# Antibody mutations against a Chloroflexota elongation factor-like protein

The site on this target mixes hydrophobic strand residues with polar loops and carries both positive and negative charges. An antibody has to cover the nonpolar surface without leaving the polar groups around it short of partners. The target is a translation elongation factor-like protein from unclassified Chloroflexota, possibly a single domain of it, and the binder is an antibody Fv. All structures and binding changes here are computational predictions, not measurements.

Target sequence: MEGYQYVGVVTHYFDRIGVAVILLNDVLYVDDWVLFYGPRTEFEQQVISMQMNHQGVDRGEPGDEIAIKVDEPVREGDEVYLLLDQQQ

Starting Fv: VH: QVHLVQSGSELKKPGASVKVSCKASGYSFIWYAIKWVRQAPGQGLEWMGWIDMNTGKPAYAQGFTGRFVFSLDTSVDTAFLEISSLKTEDTGIYYCATEEFIVSNEDNKLDWISDVWGRGTLVTVSS VL: QSVLTQPPSASGTPGQSVNISCSGSSSNIGSDRVYWYQQLPGTAPKLLIYRNDERLSGVPDRFSGSKSDTSASLAISGLRSEDEADYYCATYDDNGSDGLFGGGTKLTVL

Structure prediction before any mutation:
């Protein structure tokens, strides 16, 4: 997709607290803007906070599994894209 | 350091209402909820439910979906428990506690860490 | 319906070990994480053990948790007089929608 960079895939979703677990294929920072995209999922949001290894972190790297609060429901297999030139 | 300060004891008659406050201080609350726990005199602990400190959305245990209302005032970081149509069996100590949500990636589970508790608010309902 | 059963009391002498049991079912202990709380007289509960057997930071290593099938146990070694308290097991489902406390065990240290 133009203007987007693939950064990972949703591997789990905790619906009561609105949290997605994402397996990263590329670096992602807190404050980045992302697109969640799948058959029933399409929305953009800013990454407000991120957990990894039972603690808050400022960034995730390829191979990391991270947790992010999401604004709308997501589903396992939904792809995650970084929005290029929209980082504020 | 997170601190929880609960409002003082309440003495009420059956049929009245009460509103217990739980003021939180010390952190950003994106990954936290306030859990409410009841303890009747001489009895054990009873989980009532929780309210998400980020969204203000409550969740109630079975048996607490009627007369019990959790709410949040983000302007003063205070969670509230309101009990309407008080009954004598509502007598007890009402605790608030933080729940930190910790994701366990290895099995896709949540850990519920109740690290900080308020001192409790005694509510006495008597004729 | 769903119940976590604990002995109402337990006792030991200083320096001994004690186990506090928590019996449940496949629908609670069998499928959910087990937590243990300590409540000293006149105080709020304190979390000791989460994720079945993990100690919260600052909890002495003489406290340990275990889980097998539909039962859980809190072991306290090297008993001290300050361990005299009520102890509760608890379970919560994966998403925090439903929770149970055991009836509690009053531990007396002679």
């Amino acid at each position: 997709m133009e203007g987007y960079q693939y950064v990972g895939v949703v591997t789990h979703y905790f619906d009561r607290i609105g949290v997605a677990v994402i397996l990263l294929n590329d670096v992602l920072y807190v404050d980045d803007w992302v697109l969640f995209y799948g058959p029933r999922t399409e929305f953009e949001q800013q990454v407000i906070s991120m957990q990894m290894n039972h603690q808050g972190v400022d960034r995730g790297e390829p191979g990391d599994e991270i947790a992010i609060k999401v604004d709308e429901p997501v589903r396992e297999g939904d792809e995650v894209y970084l929005l290029l030139d929209q980082q504020q | 350091q997170v601190h929880l300060v609960q409002s003082g004891s309440e003495l009420k008659k059956p049929g009245a209402s009460v509103k217990v406050s739980c003021k939180a201080s010390g952190y950003s609350f994106i990954w936290y909820a306030i859990k409410w726990v009841r303890q009747a005199p001489g009895q054990g602990l009873e989980w009532m439910g929780w309210i998400d400190m980020n969204t203000g959305k409550p969740a109630y245990a079975q048996g607490f979906t009627g007369r019990f209302v959790f709410s949040l005032d983000t302007s003063v970081d205070t969670a509230f428990l309101e009990i309407s149509s008080l009954k004598t069996e509502d007598t007890g100590i009402y605790y608030c506690a933080t729940e930190e949500f910790i994701v366990s990636n290895e099995d896709n589970k949540l850990d519920w860490i109740s690290d900080v508790w308020g001192r409790g608010t005694l509510v006495t309902v008597s004729s | 319906q769903s119940v976590l059963t604990q002995p109402p009391s337990a006792s030991g002498t200083p320096g001994q070990s004690v186990n506090i049991s928590c019996s449940g079912s496949s629908s609670n202990i069998g499928s959910d994480r087990v937590y243990w709380y300590q409540q000293l007289p006149g105080t709020a509960p304190k979390l000791l053990i989460y994720r079945n057997d993990e100690r919260l930071s600052g909890v002495p290593d003489r406290f340990s948790g275990s889980k097998s099938d539909t039962s859980a146990s809190l072991a306290i070694s090297g008993l001290r007089s300050e361990d005299e308290a009520d102890y509760y097991c608890a379970t919560y489902d994966d998403n925090g929608s439903d929770g149970l406390f055991g009836g509690g065990t009053k531990l007396t240290v002679l």

Numbering is sequential along each chain, with no antibody scheme applied. Each candidate is built on and compared with the reference, the best design up to that point.

## Heavy-chain I102R

With heavy-chain I102R, in CDR-H3, the Fv is predicted to grip the target about the same. Isoleucine rests against target H54. Arginine keeps that contact and adds a hydrogen bond to the H54 backbone, while heavy-chain D111 also engages H54. The cost of ordering a flexible side chain may offset the new bonds. The reference stays.

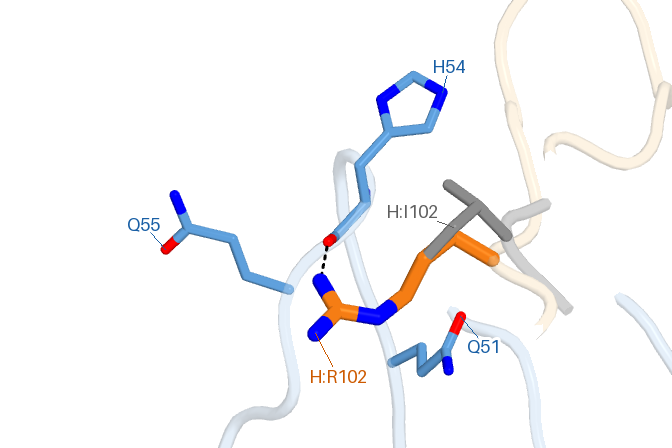
Heavy-chain I102R beside target Q51, H54 and Q55, with the old side chain gray, the new one orange and target residues blue. In every panel, a dashed line is a polar contact in that particular model; some don't hold up in repeat predictions, and the text doesn't count them.

## Heavy-chain N108G

The heavy-chain N108G candidate is predicted to bind less strongly than the reference. This CDR-H3 asparagine lies against target H12, and with glycine the complex has no reliable modelled placement. Removing the side chain may both cost that contact and loosen the loop. N108 is kept.

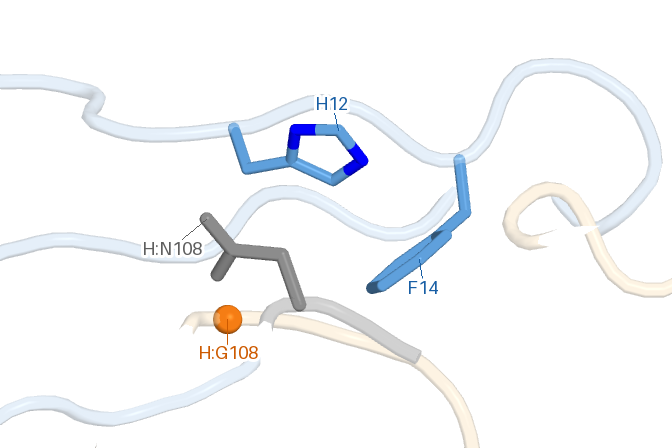
Heavy-chain N108G near target H12 and F14.

## Heavy-chain I102R+N105T+E106T+W112I

Heavy-chain I102R+N105T+E106T+W112I, all in CDR-H3, is predicted to improve binding by a large margin. N105 touches target E65 and hydrogen-bonds to its backbone. T105 contacts target V21 as well as E65 and hydrogen-bonds to target N53, so threonine's methyl and hydroxyl seem suited to this mixed patch. Position 106 shifts from grazing target H54 to grazing N53, and neither residue at 112 makes a lasting contact.

R102 again bonds to target H54, which also gains heavy-chain D111 and the heavy-chain V103 backbone as partners. I102R alone is neutral and the others are not tested singly, so none can take the credit. All four are carried forward in the new reference.

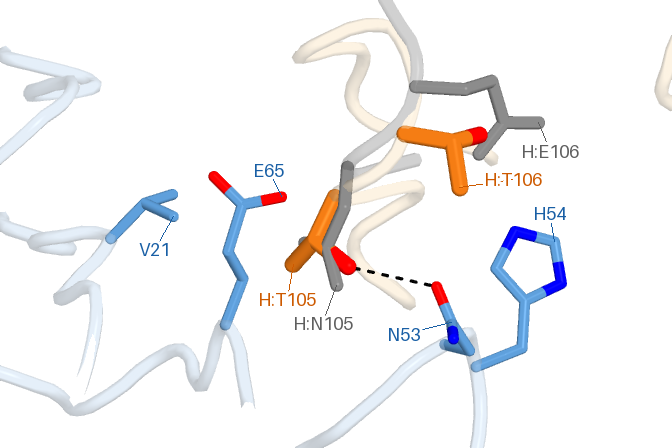
Heavy-chain N105T and E106T with target V21, N53, H54 and E65.

## Heavy-chain T105F+T106A+L110D and light-chain R51Q

With heavy-chain T105F+T106A+L110D in CDR-H3 and light-chain R51Q in CDR-L2, the predicted grip is far worse. The candidate has no dependable pose, so its contacts are unknown. Phenylalanine may be too bulky for the place T105 occupies, and aspartate puts a charge where L110 covers target F14 and I17. R51 lies against target H54, while T106 contributes little contact. The causes cannot be separated, and the set is dropped.

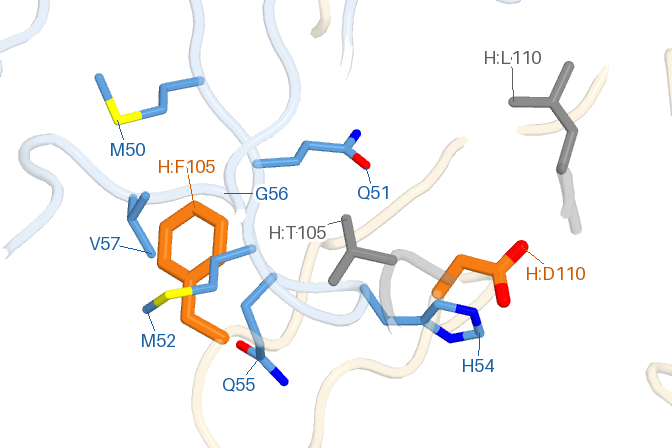
Heavy-chain T105F and L110D, with the candidate laid onto the earlier pose and target M50, Q51, M52 and H54 among the residues drawn.

## Light-chain S97H

The light-chain S97H candidate is predicted to bind more strongly than the reference. In CDR-L3, serine sits against target R16, whereas histidine only brushes target D15. An imidazole is a plausible partner for aspartate, but so faint a contact does not explain the gain. This candidate becomes the reference.

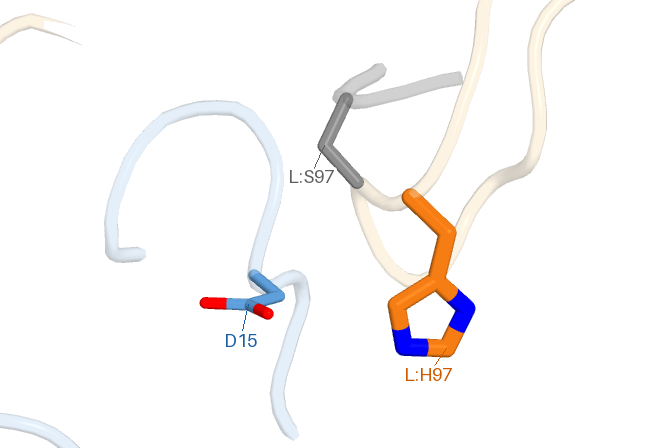
Light-chain S97H near target D15, with the old binder laid onto the new pose.

## Heavy-chain D52R

Heavy-chain D52R, in CDR-H2, is expected to impair binding severely. Aspartate forms a salt bridge with target K69, while arginine lies along target R16, I17 and G18. Heavy-chain K35 ends up near the like charge of target R16, and heavy-chain I30, W31 and N54 each lose a contact. The gains elsewhere apparently cannot pay for a broken salt bridge and more positive charge in a basic region. D52 stays.

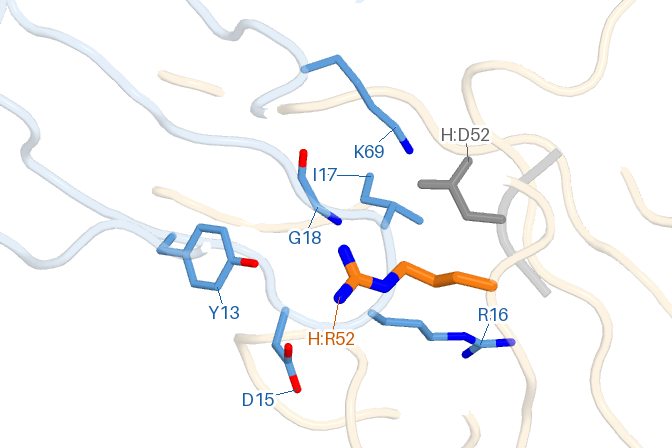
Heavy-chain D52R with target R16, I17, G18 and K69.

## Heavy-chain W31D+E99Q and light-chain R51N+D94V

With heavy-chain W31D+E99Q and light-chain R51N+D94V, the Fv is expected to grip far worse. W31, in CDR-H1, covers target V19, S49, M50, Q51 and A67 through K69, and hydrogen-bonds to S49. E99, in CDR-H3, forms a salt bridge with target R16.

The candidate settles in a shifted pose, where D31 meets target F14 and R16 and Q99 bonds to target H54. Light-chain N51 loses target H54, and light-chain 94, in CDR-L3, trades a faint touch on target F14 for a backbone bond to Q55. Heavy-chain D52 also loses its salt bridge. The new contacts seem a poor substitute for the old, and the reference stands.

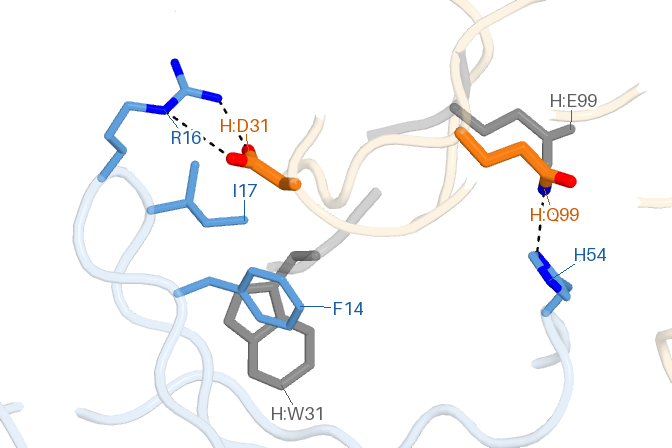
Heavy-chain W31D and E99Q with target F14, R16, I17 and H54, the old binder laid onto the new pose.

## Heavy-chain R102V

The heavy-chain R102V candidate is predicted to bind much less strongly than the reference. Valine touches target Q51 and H54 but cannot make arginine's hydrogen bond to the H54 backbone. Farther away, heavy-chain D52 and N54 lose target K69, and light-chain Y92 loses target R16. Isoleucine also lacks that bond yet matches arginine in the starting design, so the cause may be valine's shorter reach or the altered loop around it. R102 is kept.

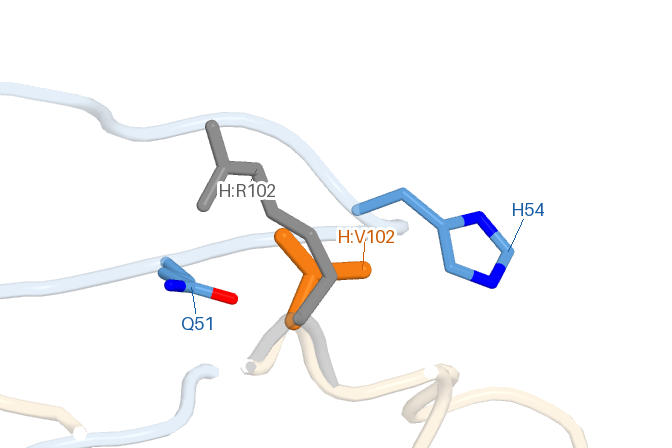
Heavy-chain R102V beside target Q51 and H54.

## Heavy-chain N54W

Heavy-chain N54W, in CDR-H2, makes little difference to predicted binding. Asparagine touches target K69. Tryptophan keeps that contact and reaches target I48, but heavy-chain W31 loses K69, so the larger ring may simply redistribute the packing. The reference is unchanged.

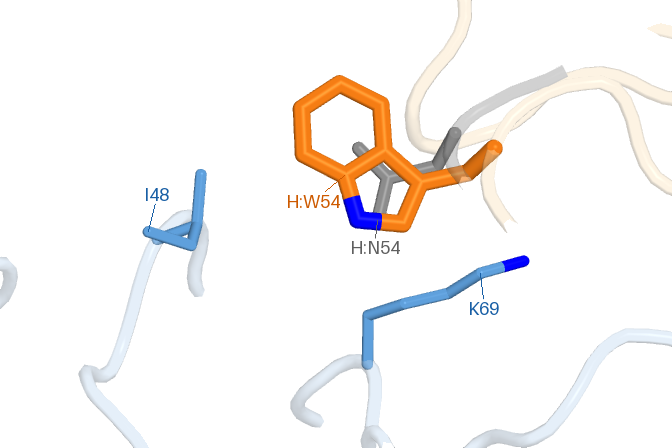
Heavy-chain N54W with target I48 and K69.

## Heavy-chain W31D+T106E+N108G and light-chain Y92Q

With heavy-chain W31D+T106E+N108G and light-chain Y92Q, the predicted grip is far worse. No trustworthy pose emerges. The mutations remove the broad W31 ring, the N108 side chain that meets target H12, and the CDR-L3 tyrosine that lies against target R16. T106E changes a residue that only skims target N53. N108G is unfavorable alone in the starting design, but each mutation's share here is unknown. None is retained.

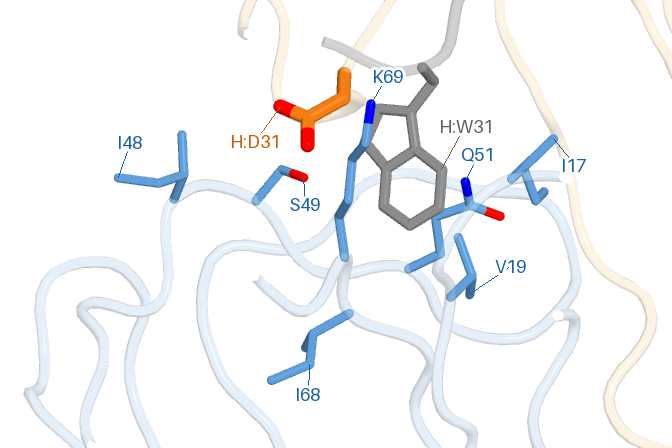
Heavy-chain W31D with target residues including V19, S49, Q51, I68 and K69.

## Light-chain Y92W

The light-chain Y92W candidate is predicted to bind less strongly than the reference. Both rings lie against target R16, but with tryptophan, R16 loses its salt bridge to heavy-chain E99 and its contact with heavy-chain F101. The larger ring may nudge the arginine away from these partners. Y92 stays.

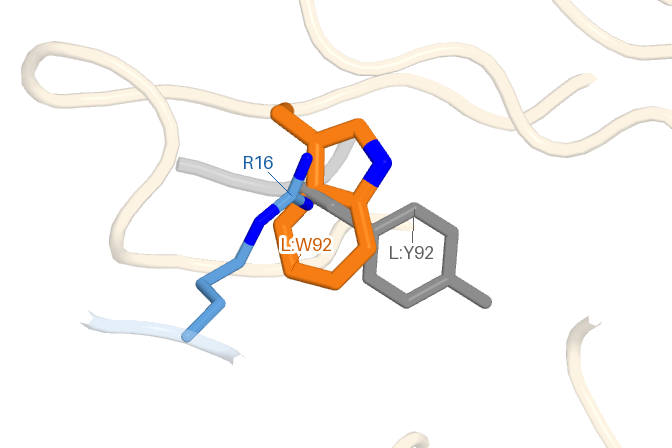
Light-chain Y92W beside target R16.

## Heavy-chain I30V+W31F+K109A and light-chain D94S

Heavy-chain I30V+W31F+K109A with light-chain D94S is predicted to impair binding greatly. In CDR-H1, I30 contacts target S49 and K69, whereas valine just grazes I48. F31 keeps target V19, Q51, I68 and K69 but loses S49, M50 and A67, along with the hydrogen bond that the indole NH can supply. Heavy-chain 109, in CDR-H3, and light-chain 94 only brush target F14 before and after, and light-chain Y92 loses target R16. The smaller CDR-H1 residues are the likeliest cause, though they are not isolated. The set is dropped.

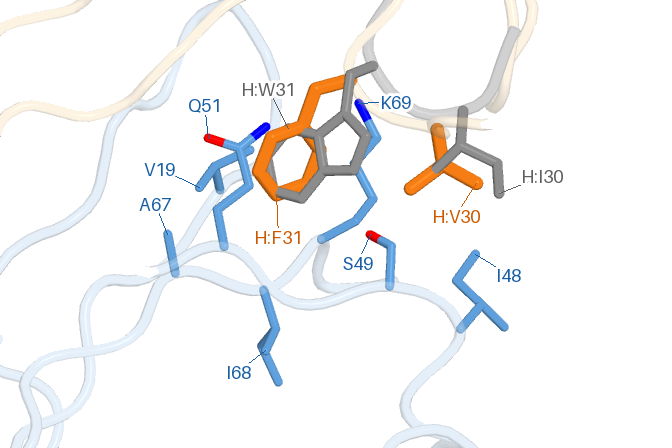
Heavy-chain W31F and I30V with target V19, I48, S49, Q51, A67, I68 and K69.

## Heavy-chain A33G

With heavy-chain A33G, in CDR-H1, the Fv is predicted to grip far better. Alanine grazes target I17 and glycine makes no lasting contact, so the effect appears indirect. Heavy-chain S104 now rests against and hydrogen-bonds to target H54, while heavy-chain R102 and D111 lose their bonds to it. Light-chain H97 gains contact with target R16. Removing the methyl may give neighboring loops room to settle. This candidate becomes the reference.

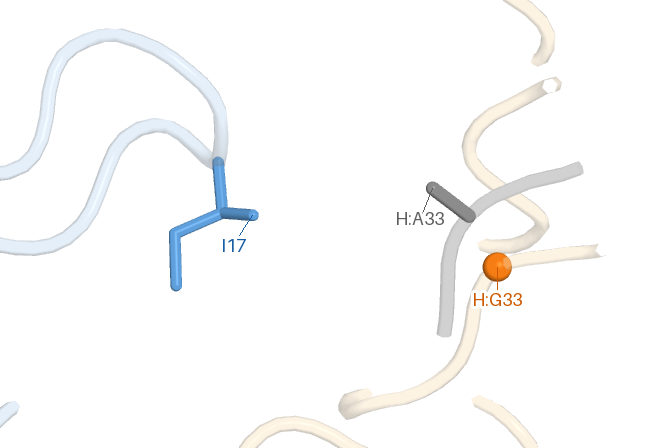
Heavy-chain A33G beside target I17.

## Heavy-chain I30Q+E99Y+F101I+N108F

The heavy-chain I30Q+E99Y+F101I+N108F candidate is predicted to bind far less strongly than the reference. Q30 keeps target S49 but loses I48 and the backbone bond to K69. Y99 gives up the salt bridge to target R16, which also loses heavy-chain W50 and light-chain G96, and heavy-chain S104 no longer bonds to target H54. In CDR-H3, I101 preserves phenylalanine's contacts with target I17 and Q51, and F108 spreads from target H12 to T11 and V21. The added nonpolar contact seems unable to replace the polar bonds, and the reference stands.

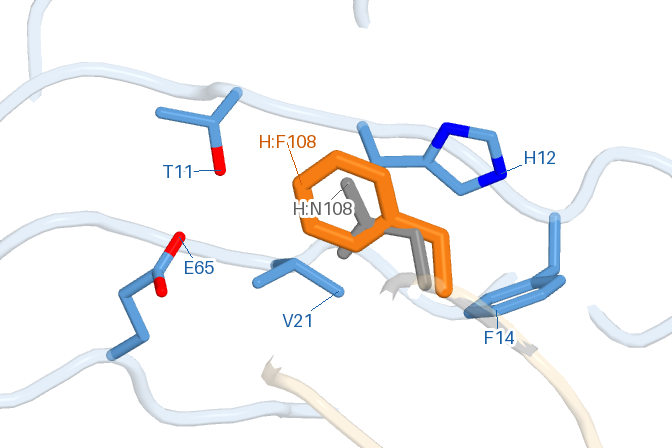
Heavy-chain N108F with target T11, H12, F14, V21 and E65.

## Heavy-chain T106W

Heavy-chain T106W is expected to leave binding about the same. Threonine skims target N53 and E65, tryptophan finds no stable contact, and heavy-chain I30 loses target I48. Position 106 appears peripheral enough to tolerate bulk without profiting from it. T106 is kept.

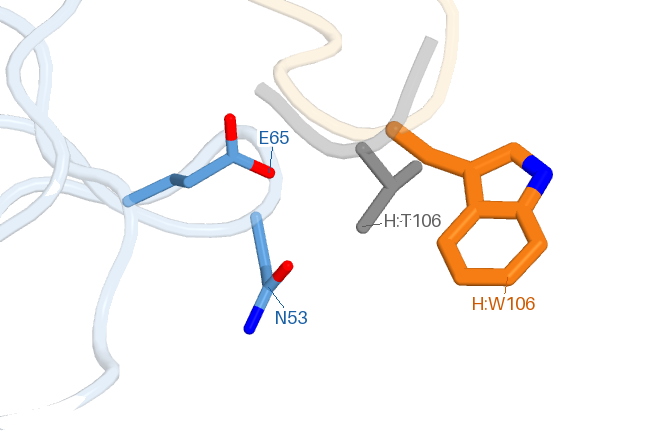
Heavy-chain T106W near target N53 and E65.

## The final design

The best design carries heavy-chain A33G+I102R+N105T+E106T+W112I and light-chain S97H. Its interface is modelled with confidence, and it is predicted to bind far better than the starting Fv.

Final Fv: VH: QVHLVQSGSELKKPGASVKVSCKASGYSFIWYGIKWVRQAPGQGLEWMGWIDMNTGKPAYAQGFTGRFVFSLDTSVDTAFLEISSLKTEDTGIYYCATEEFRVSTTDNKLDIISDVWGRGTLVTVSS VL: QSVLTQPPSASGTPGQSVNISCSGSSSNIGSDRVYWYQQLPGTAPKLLIYRNDERLSGVPDRFSGSKSDTSASLAISGLRSEDEADYYCATYDDNGHDGLFGGGTKLTVL

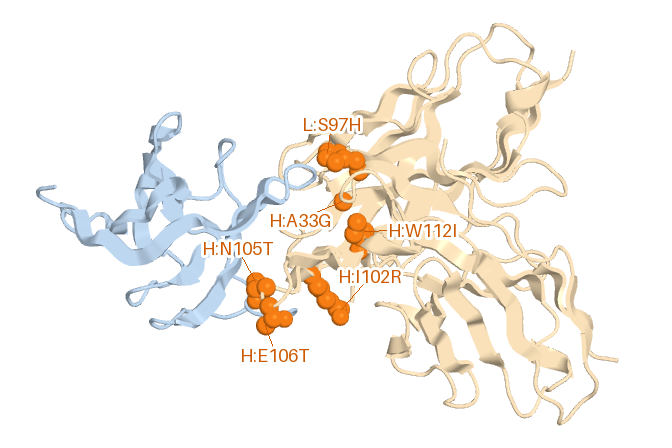
The final complex, with the target pale blue, the binder pale orange and side chains that differ from the start as orange spheres.

## What this target wants from a binder

The predictions favor a large aromatic hydrogen-bond donor at heavy-chain 31, flanked by isoleucine at 30, and acids at heavy-chain 52 and 99 to meet target K69 and R16. Hydrophobic heavy-chain W50, F101, V103 and L110 together cover target F14, I17 and A67, while backbone bonds hold target Q51. Around target N53, H54 and E65, the favored arrangement has arginine at heavy-chain 102, small hydroxyl side chains at 104 and 105, and light-chain R51. Glycine is preferred at heavy-chain 33, and histidine at light-chain 97 near target D15.

They argue against positive charge at heavy-chain 52, valine at 102, glycine at 108 and tryptophan at light-chain 92. Shrinking W31, neutralizing E99 or charging L110 also looks unfavorable, although that evidence comes only from combined mutations. Extra bulk at heavy-chain 54 or 106 brings no predicted gain.